Shaping a nanobody against a bacterial dehydratase

The target was 4a-hydroxytetrahydrobiopterin dehydratase from Brevundimonas. The site lay across helices near its N-terminus and the neighbouring strands, where charged side chains mixed with nonpolar ones.

Target sequence: MVQPIPPSDIADAVAALEHWRYDPERRAIHRSLVFPGFVQALAAMVEIGFAAERANHHPEWFNVYDRLDIWLTTHDADGLSEKDLDLARSVDRLVAGRLATA

Starting binder, a nanobody of 120 residues: QVKLQQSGGGLVQPGGSLRLSCAASESISSGYELGWYRQAPGNQRELVATIYSDGIIRYADSVKGRFTISRDNAKNTVYLQMNNLEPGDTAVYYCNLYLIGRYAPPGDYWGQGTQVTVSS

Predicted complex (target, then binder):
Amino acid sequence: MVQPIPPSDIADAVAALEHWRYDPERRAIHRSLVFPGFVQALAAMVEIGFAAERANHHPEWFNVYDRLDIWLTTHDADGLSEKDLDLARSVDRLVAGRLATA
Amino acid sequence: QVKLQQSGGGLVQPGGSLRLSCAASESISSGYELGWYRQAPGNQRELVATIYSDGIIRYADSVKGRFTISRDNAKNTVYLQMNNLEPGDTAVYYCNLYLIGRYAPPGDYWGQGTQVTVSS
């Protein structure tokens, strides 16, 4: 059984993630990514998809053209678990240096 | 486009209290991270308090037990009640609203800033 992150710890746990924000409506962490174009976004989704499959933990996400929004949550925990934090860190490593410059 | 209008602040003696208000031009009832930050001269902006729409709250260690963040969704307003003020609390205080969009980029909105000065 996956252990939920207690509500009292959520804000601190998410603050430790430089690029992720807590979404209270979805009980998830969220990151918005902007790539140089559609092909780069699609390539990143494939790589994230493989990482998610290896972790047996999969994102909820939305892509339009060069933008990818990722939500990570754990349904068995009715909110956040360490699996969400771990996958968030993997996403950050995978996309580092690949995003459109601000 | 959300506009944040701050009020409150001012000069107070050590041990005093102030209440800061931040009124949003749109509903703040769901999907938002609301917060207060402060910046003293020569320092970087630092988090003071955050409140989420589901009631989760975080305080900086330096203000725990002295400051209280709250929200009134009917008035689209977030508050910071500051008690037992110390000279180290002197700073410009900013309210912040972060909105995660469903089909749009996230919104990150800042109030104009309110000076709080604690002087003996």

Numbering runs sequentially along each chain, without an antibody scheme. Nothing was measured at the bench: all structures and outcomes were computational predictions.

At the outset, the binder's CDR1 loop paired Glu33 with the target's Arg21. CDR2 lay against target residues Ile10, Ala11, Asp12, Tyr22 and Pro24, while CDR3 reached from Arg21 and Glu25 across the strands to Phe62 and Arg67. Each trial made substitutions in the best design so far and was compared with it.

1. S30G/G31S/I56L changed CDR1 and CDR2. Ser30 had made no lasting contact, Gly31 had grazed the target's Glu25, and Ile56 had rested on its Ile10 and Tyr22. Predicted affinity rose, and all three substitutions were kept. Ser31 lay against the target's Asp23 and hydrogen-bonded to both that residue and the Glu25 backbone. Gly30 brushed Glu25, and Leu56 stayed on Ile10. Elsewhere in the binder, Arg58 reached target Ala15, Asp54 lost its hydrogen bond to Tyr22, and Ile100 left Trp71. The serine's bonds offered a plausible explanation, though the substitutions were not tested separately.

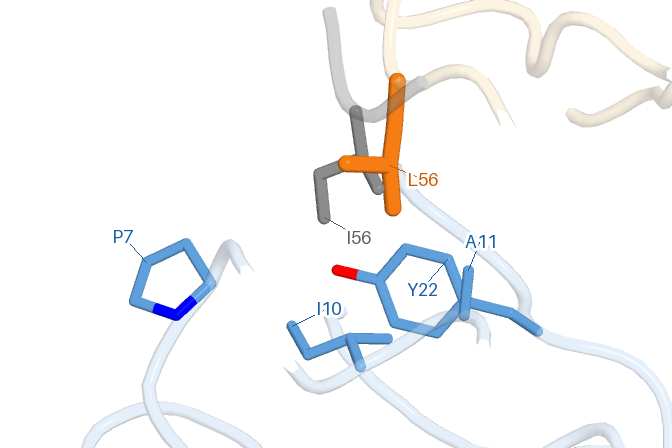
I56L is shown with the old side chain in gray, the new one in orange, and target residues Pro7, Ile10, Ala11 and Tyr22 in blue. The close-ups each come from a single predicted structure, whose polar contacts are dashed; a bond that most other predictions lack is treated as absent in the text.

2. S31Y put an aromatic ring in place of the serine bonded to the target's Asp23 and Glu25. The variant was far inferior by the score and was discarded. It could not be placed reliably on the target. Tyrosine also carries a hydroxyl, but probably held it too far out to make the same bonds.

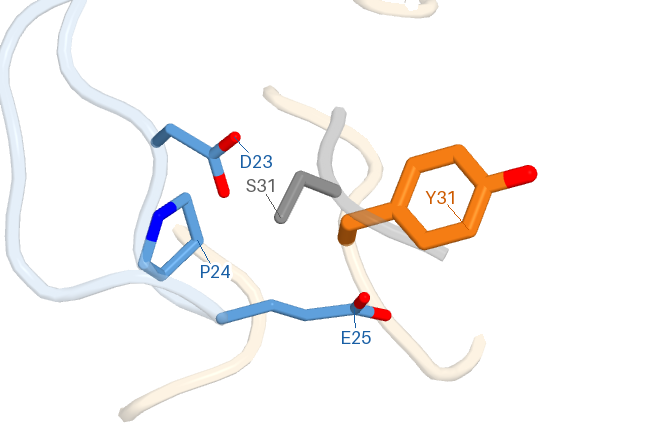
S31Y is shown beside target residues Asp23, Pro24 and Glu25.

3. S31D exchanged the same serine, the partner of target Asp23, for a short acidic residue. Predicted affinity fell sharply, so serine stayed. No dependable binding arrangement emerged. A likely reason was that a hydrogen-bond donor had become a negative charge beside two acidic target residues.

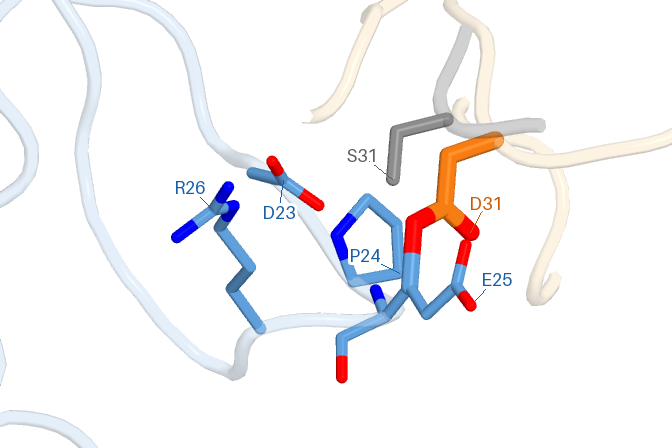
S31D is shown with target residues Asp23, Pro24, Glu25 and Arg26.

4. I100Y enlarged a CDR3 side chain that had rested on the target's Asp23 and His30. The modelled interaction got much weaker, and isoleucine was retained. The binder's position became uncertain, perhaps because the long ring did not fit the space available to a compact, branched side chain.

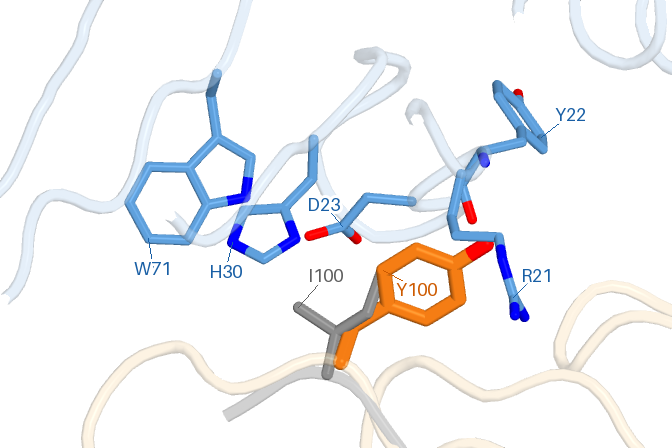
I100Y is laid onto the earlier design's pose, among target residues Arg21, Tyr22, Asp23, His30 and Trp71.

5. S31W/R102Y/A104N/P105I replaced the hydrogen-bonding serine and three CDR3 residues. Arg102 had formed a salt bridge with the target's Glu25 while lying near its like-charged Arg26; Ala104 had grazed target Arg67, and Pro105 had pressed against it. By the score this set was far inferior, and it was dropped. No trustworthy complex was obtained. Tryptophan's bulk at position 31 was one suspect, given the tyrosine result, but any of the four could have contributed.

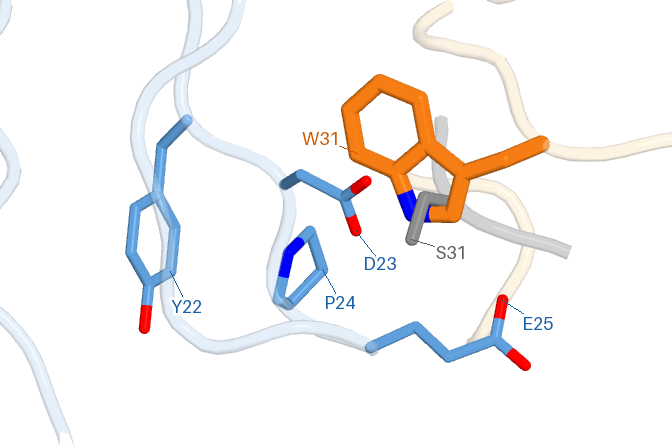
S31W is shown near target residues Tyr22, Asp23, Pro24 and Glu25.

6. Y98W widened the ring that had lain against the target's Arg21. A large fall in predicted affinity followed, and Tyr98 remained. The model found no convincing placement. Aromatic rings often pack well against arginine, but the indole may have been too broad here.

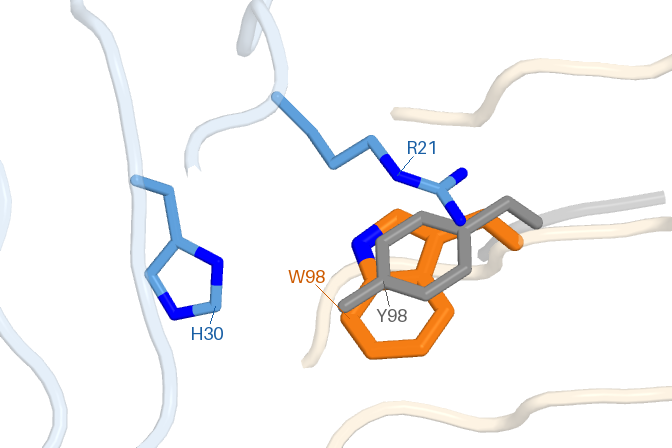
Y98W is shown with target residues Arg21 and His30.

7. E33W/A104D/P105Y changed the glutamate salt-bridged to the target's Arg21, along with the alanine and proline beside its Arg67. The modelled interaction became far weaker, and none was kept. The new contacts could not be established. Removing the charged partner of Arg21 was a plausible cost, though inseparable from the CDR3 changes.

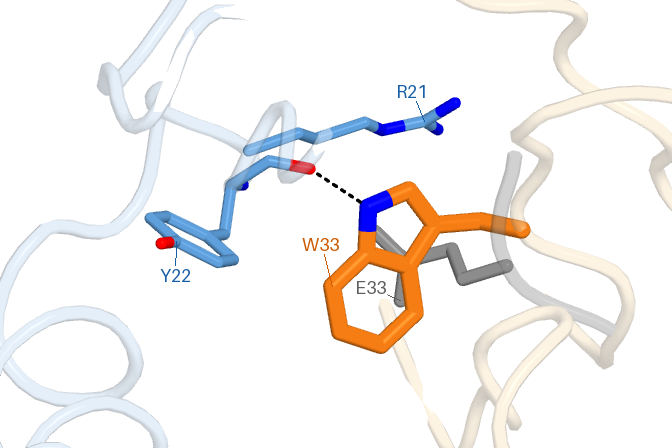
E33W is shown beside target residues Arg21 and Tyr22.

8. R58Y replaced a CDR2 arginine that had lain along the target's Ala11 and Ala15. This variant was superior by the score and became the best design so far. Tyr58 covered both alanines and target Asp12 as well. Small alanines leave a helix face open, and a flat ring probably covered it better than a flexible, charged chain.

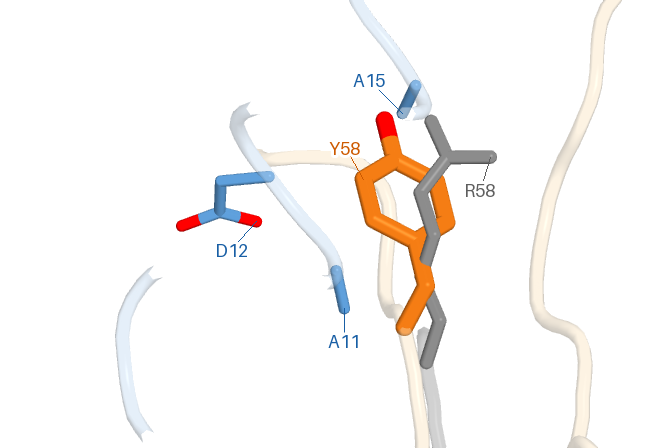
R58Y is shown with target residues Ala11, Asp12 and Ala15.

9. Y98F removed the hydroxyl from the tyrosine against the target's Arg21. Predicted affinity fell, and the substitution was set aside. Phe98 still touched Arg21, so the contacts did not explain the loss, although the result suggested a role for the hydroxyl.

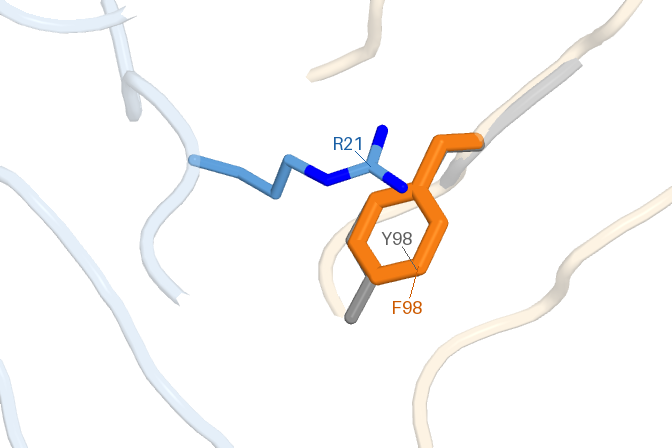
Y98F is shown next to target residue Arg21.

10. G30S/I57T/Y58F altered Gly30 and Ile57, which had skimmed the target's Glu25 and Ala11 respectively, and the tyrosine covering its helix. The result was far inferior by the score and was not carried forward. Phe58 and Thr57 preserved their predecessors' contacts, but Ser30 made no steady one, and the unchanged Ser31 lost its hold on target Asp23 and Glu25. New packing of binder Tyr52 on Pro24 and binder Ile100 on Trp71 did not compensate. Glycine at position 30 may have allowed the backbone shape that positioned Ser31, though this trial did not isolate that effect.

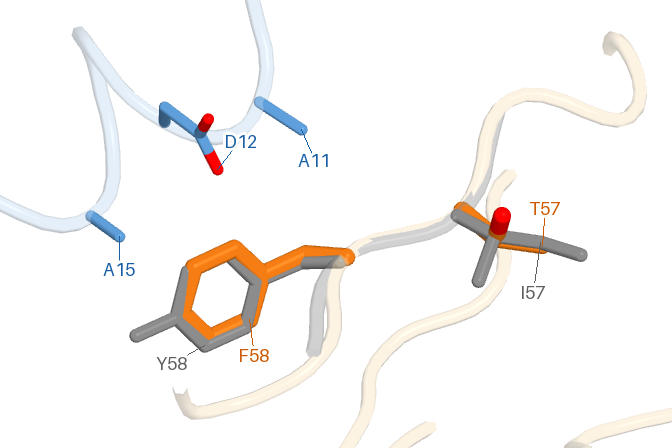
Y58F and I57T are shown with target residues Ala11, Asp12 and Ala15.

11. Y98N swapped the ring against the target's Arg21 for a small amide. Predicted affinity dropped steeply, leaving tyrosine in place. The binder had no well-defined position. Together with the phenylalanine and tryptophan results, this suggested that the position needed both tyrosine's ring size and its polar tip.

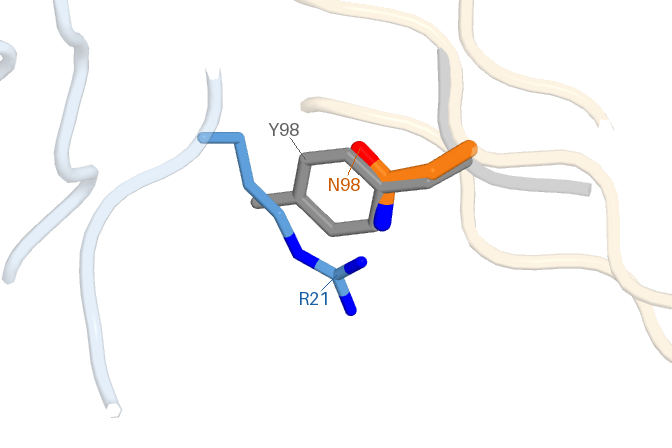
Y98N is shown beside target residue Arg21.

12. G30Y/Y58I/I100Y/Y103Q spanned all three loops. Gly30 had brushed target Glu25, Tyr58 had covered the helix, and Ile100 had met target Asp23 and His30. Tyr103 had leaned on the target's Phe62 and made a backbone hydrogen bond to its Arg67. The modelled interaction weakened greatly, and the set was rejected. No reliable geometry emerged. I100Y had been damaging alone and may have sufficed here.

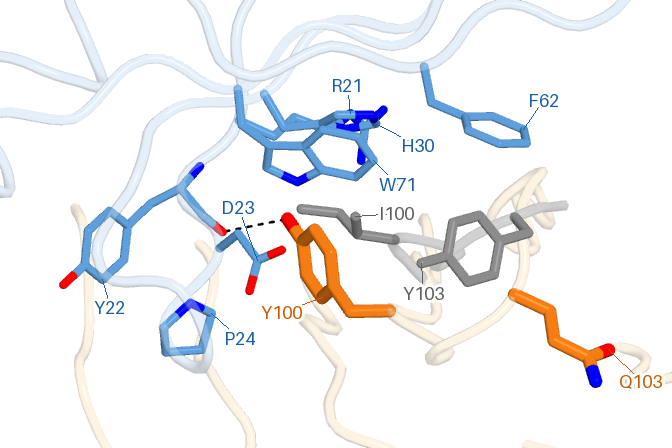
I100Y and Y103Q are shown among target residues including Arg21, Asp23, His30, Phe62 and Trp71.

13. L34M changed a CDR1 residue with no persistent target contact. Predicted affinity rose, and Met34 joined the best design so far. Methionine made no steady contact either, so the interface offered no explanation; an effect on the nanobody's internal packing was one possibility.

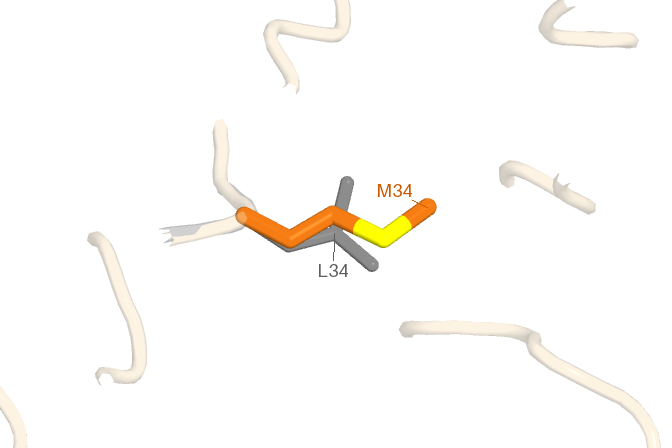
L34M is shown with no target residue close enough to be drawn.

14. L99I/A104R/G107A/D108E changed four CDR3 residues, of which only Ala104 had even grazed the target, at Arg67. The modelled interaction got stronger, and all four were carried forward. Glu108 formed a salt bridge with the target's Arg21, Arg104 only skimmed Arg67, and the other two made no lasting contact. Glutamate's extra methylene may have brought its charge within reach, but its share of the gain was not isolated.

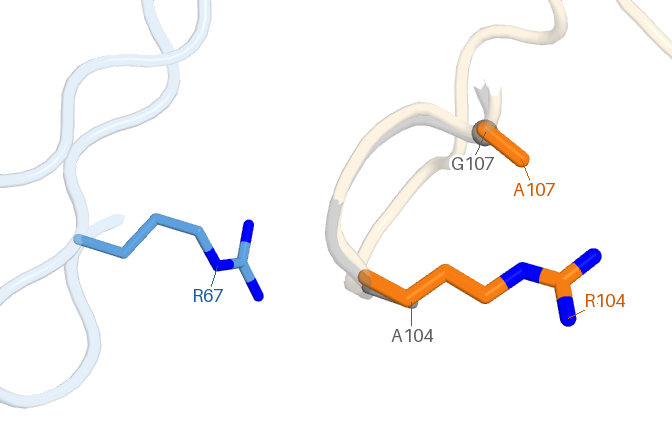
A104R and G107A are shown with target residue Arg67.

15. S31G/I57V/Y98R/Y103L replaced the serine bonded to target Asp23 and Glu25, the isoleucine near Ala11, and the tyrosines on Arg21 and Phe62. Far inferior by the score, this variant was discarded. Gly31 and Val57 touched the target only lightly, Leu103 lost steady contact, and Arg98 set a positive charge against target Arg21. Binder Asp54 regained its bond to Tyr22, but Leu56, Ile100 and Pro105 came away from target Ala11, His30 and Arg67 respectively. Repulsion and lost contacts probably acted together.

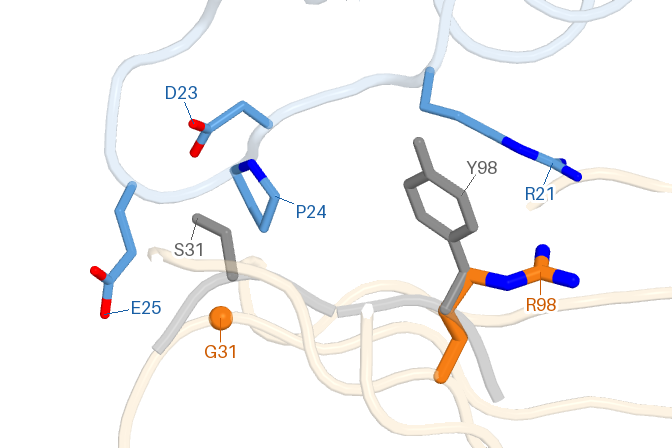
S31G and Y98R are shown with target residues Arg21, Asp23, Pro24 and Glu25.

16. G101V/Y103I/P105Q altered the glycine brushing the target's Trp71, the tyrosine on its Phe62 and the proline on its Arg67. Predicted affinity fell, and the earlier residues stayed. Val101 made no steady contact, and Ile103 kept the backbone bond to Arg67 but lost Phe62. Gln105 still met Arg67, while binder Pro106 gained target His30. The missing aromatic contact or an altered loop shape could have been responsible.

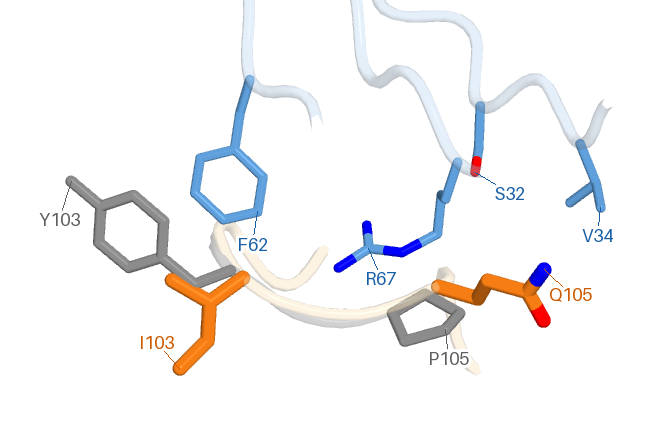
Y103I and P105Q are shown with target residues Ser32, Val34, Phe62 and Arg67.

17. S31V put a small nonpolar side chain where serine had bonded to the target's Asp23 and Glu25. The modelled interaction got weaker, so serine was retained. Val31 fitted against target Asp23, Pro24 and Glu25 without either hydrogen bond. Packing alone apparently could not replace them.

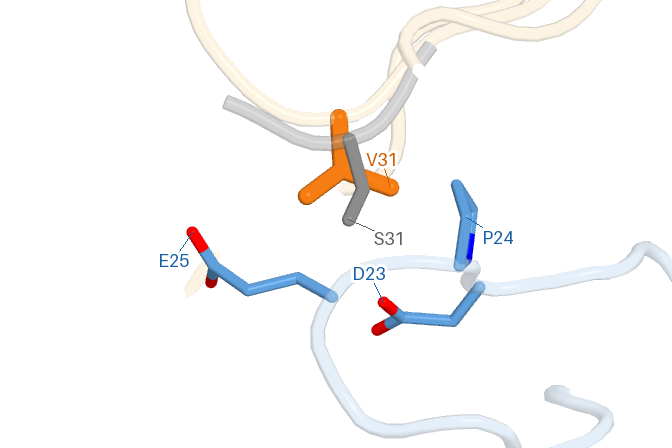
S31V is shown beside target residues Asp23, Pro24 and Glu25.

18. Y58V shortened the side chain spanning the target's Ala11, Asp12 and Ala15. Predicted affinity fell a long way, and Tyr58 stayed. Valine touched both alanines but missed Asp12, while binder Tyr52 picked up target Val14. The smaller residue probably covered too little of the helix.

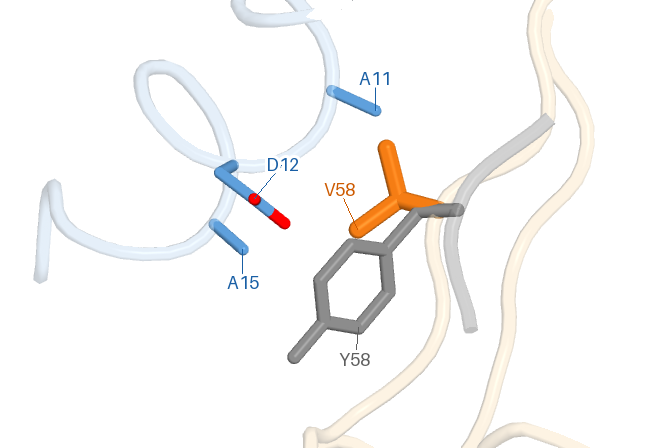
Y58V is shown with target residues Ala11, Asp12 and Ala15.

19. G30K placed a positive charge where glycine had skimmed the target's Glu25. The variant was inferior by the score and was not adopted. Lys30 also only grazed Glu25 and formed no salt bridge, so glycine's backbone freedom may have been lost for nothing in return.

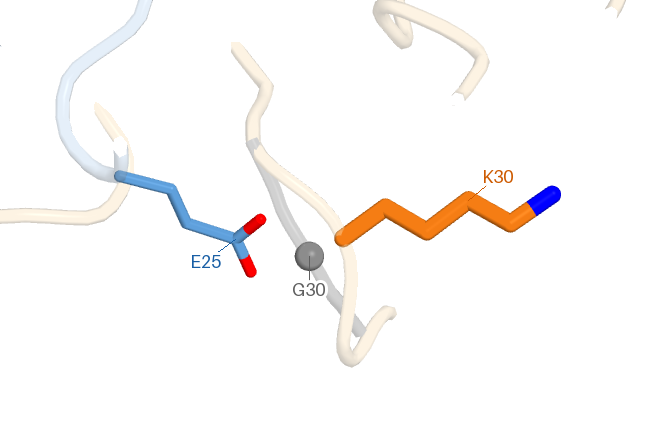
G30K is shown near target residue Glu25.

The best design overall came from trial 14 and carried S30G/G31S/L34M/I56L/R58Y/L99I/A104R/G107A/D108E. It was far superior to the start by the score, and its interface was predicted with confidence.

Final sequence: QVKLQQSGGGLVQPGGSLRLSCAASESISGSYEMGWYRQAPGNQRELVATIYSDGLIYYADSVKGRFTISRDNAKNTVYLQMNNLEPGDTAVYYCNLYIIGRYRPPAEYWGQGTQVTVSS

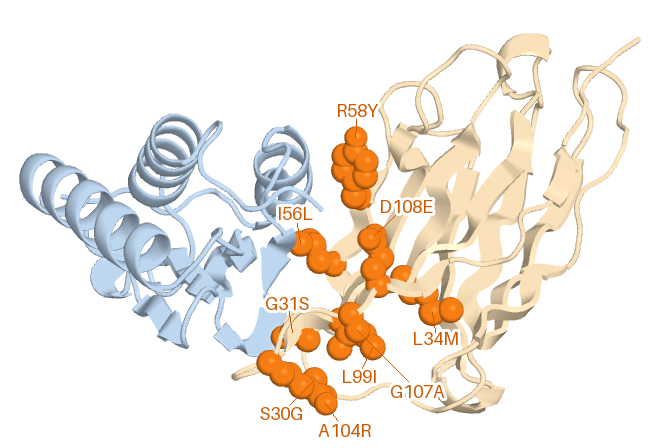
The whole final complex is shown with the target in pale blue, the binder in pale orange, and side chains that differ from the start as orange spheres.

Against this target, the predictions favored a small hydrogen-bond donor at binder position 31, with serine engaging the target's Asp23 and Glu25 backbone and a glycine just before it. Around target Arg21, they favored Tyr98 accompanied by two acidic partners, Glu33 and Glu108. On the target helix they favored a broad ring, Tyr58, with nonpolar Leu56 nearby and framework Lys64 paired with target Asp12. Across the strands, the preferred design kept compact Ile100 on target His30, aromatic Tyr103 on Phe62, and Pro105 and Pro106 on Arg67 and Ser32, although of these only Ile100 was tested alone. Away from the interface, Met34 was preferred to leucine.

The predictions argued against aromatic, acidic or nonpolar replacements for Ser31, lysine at position 30, valine at 58, tyrosine at 100, and every replacement tried for Tyr98.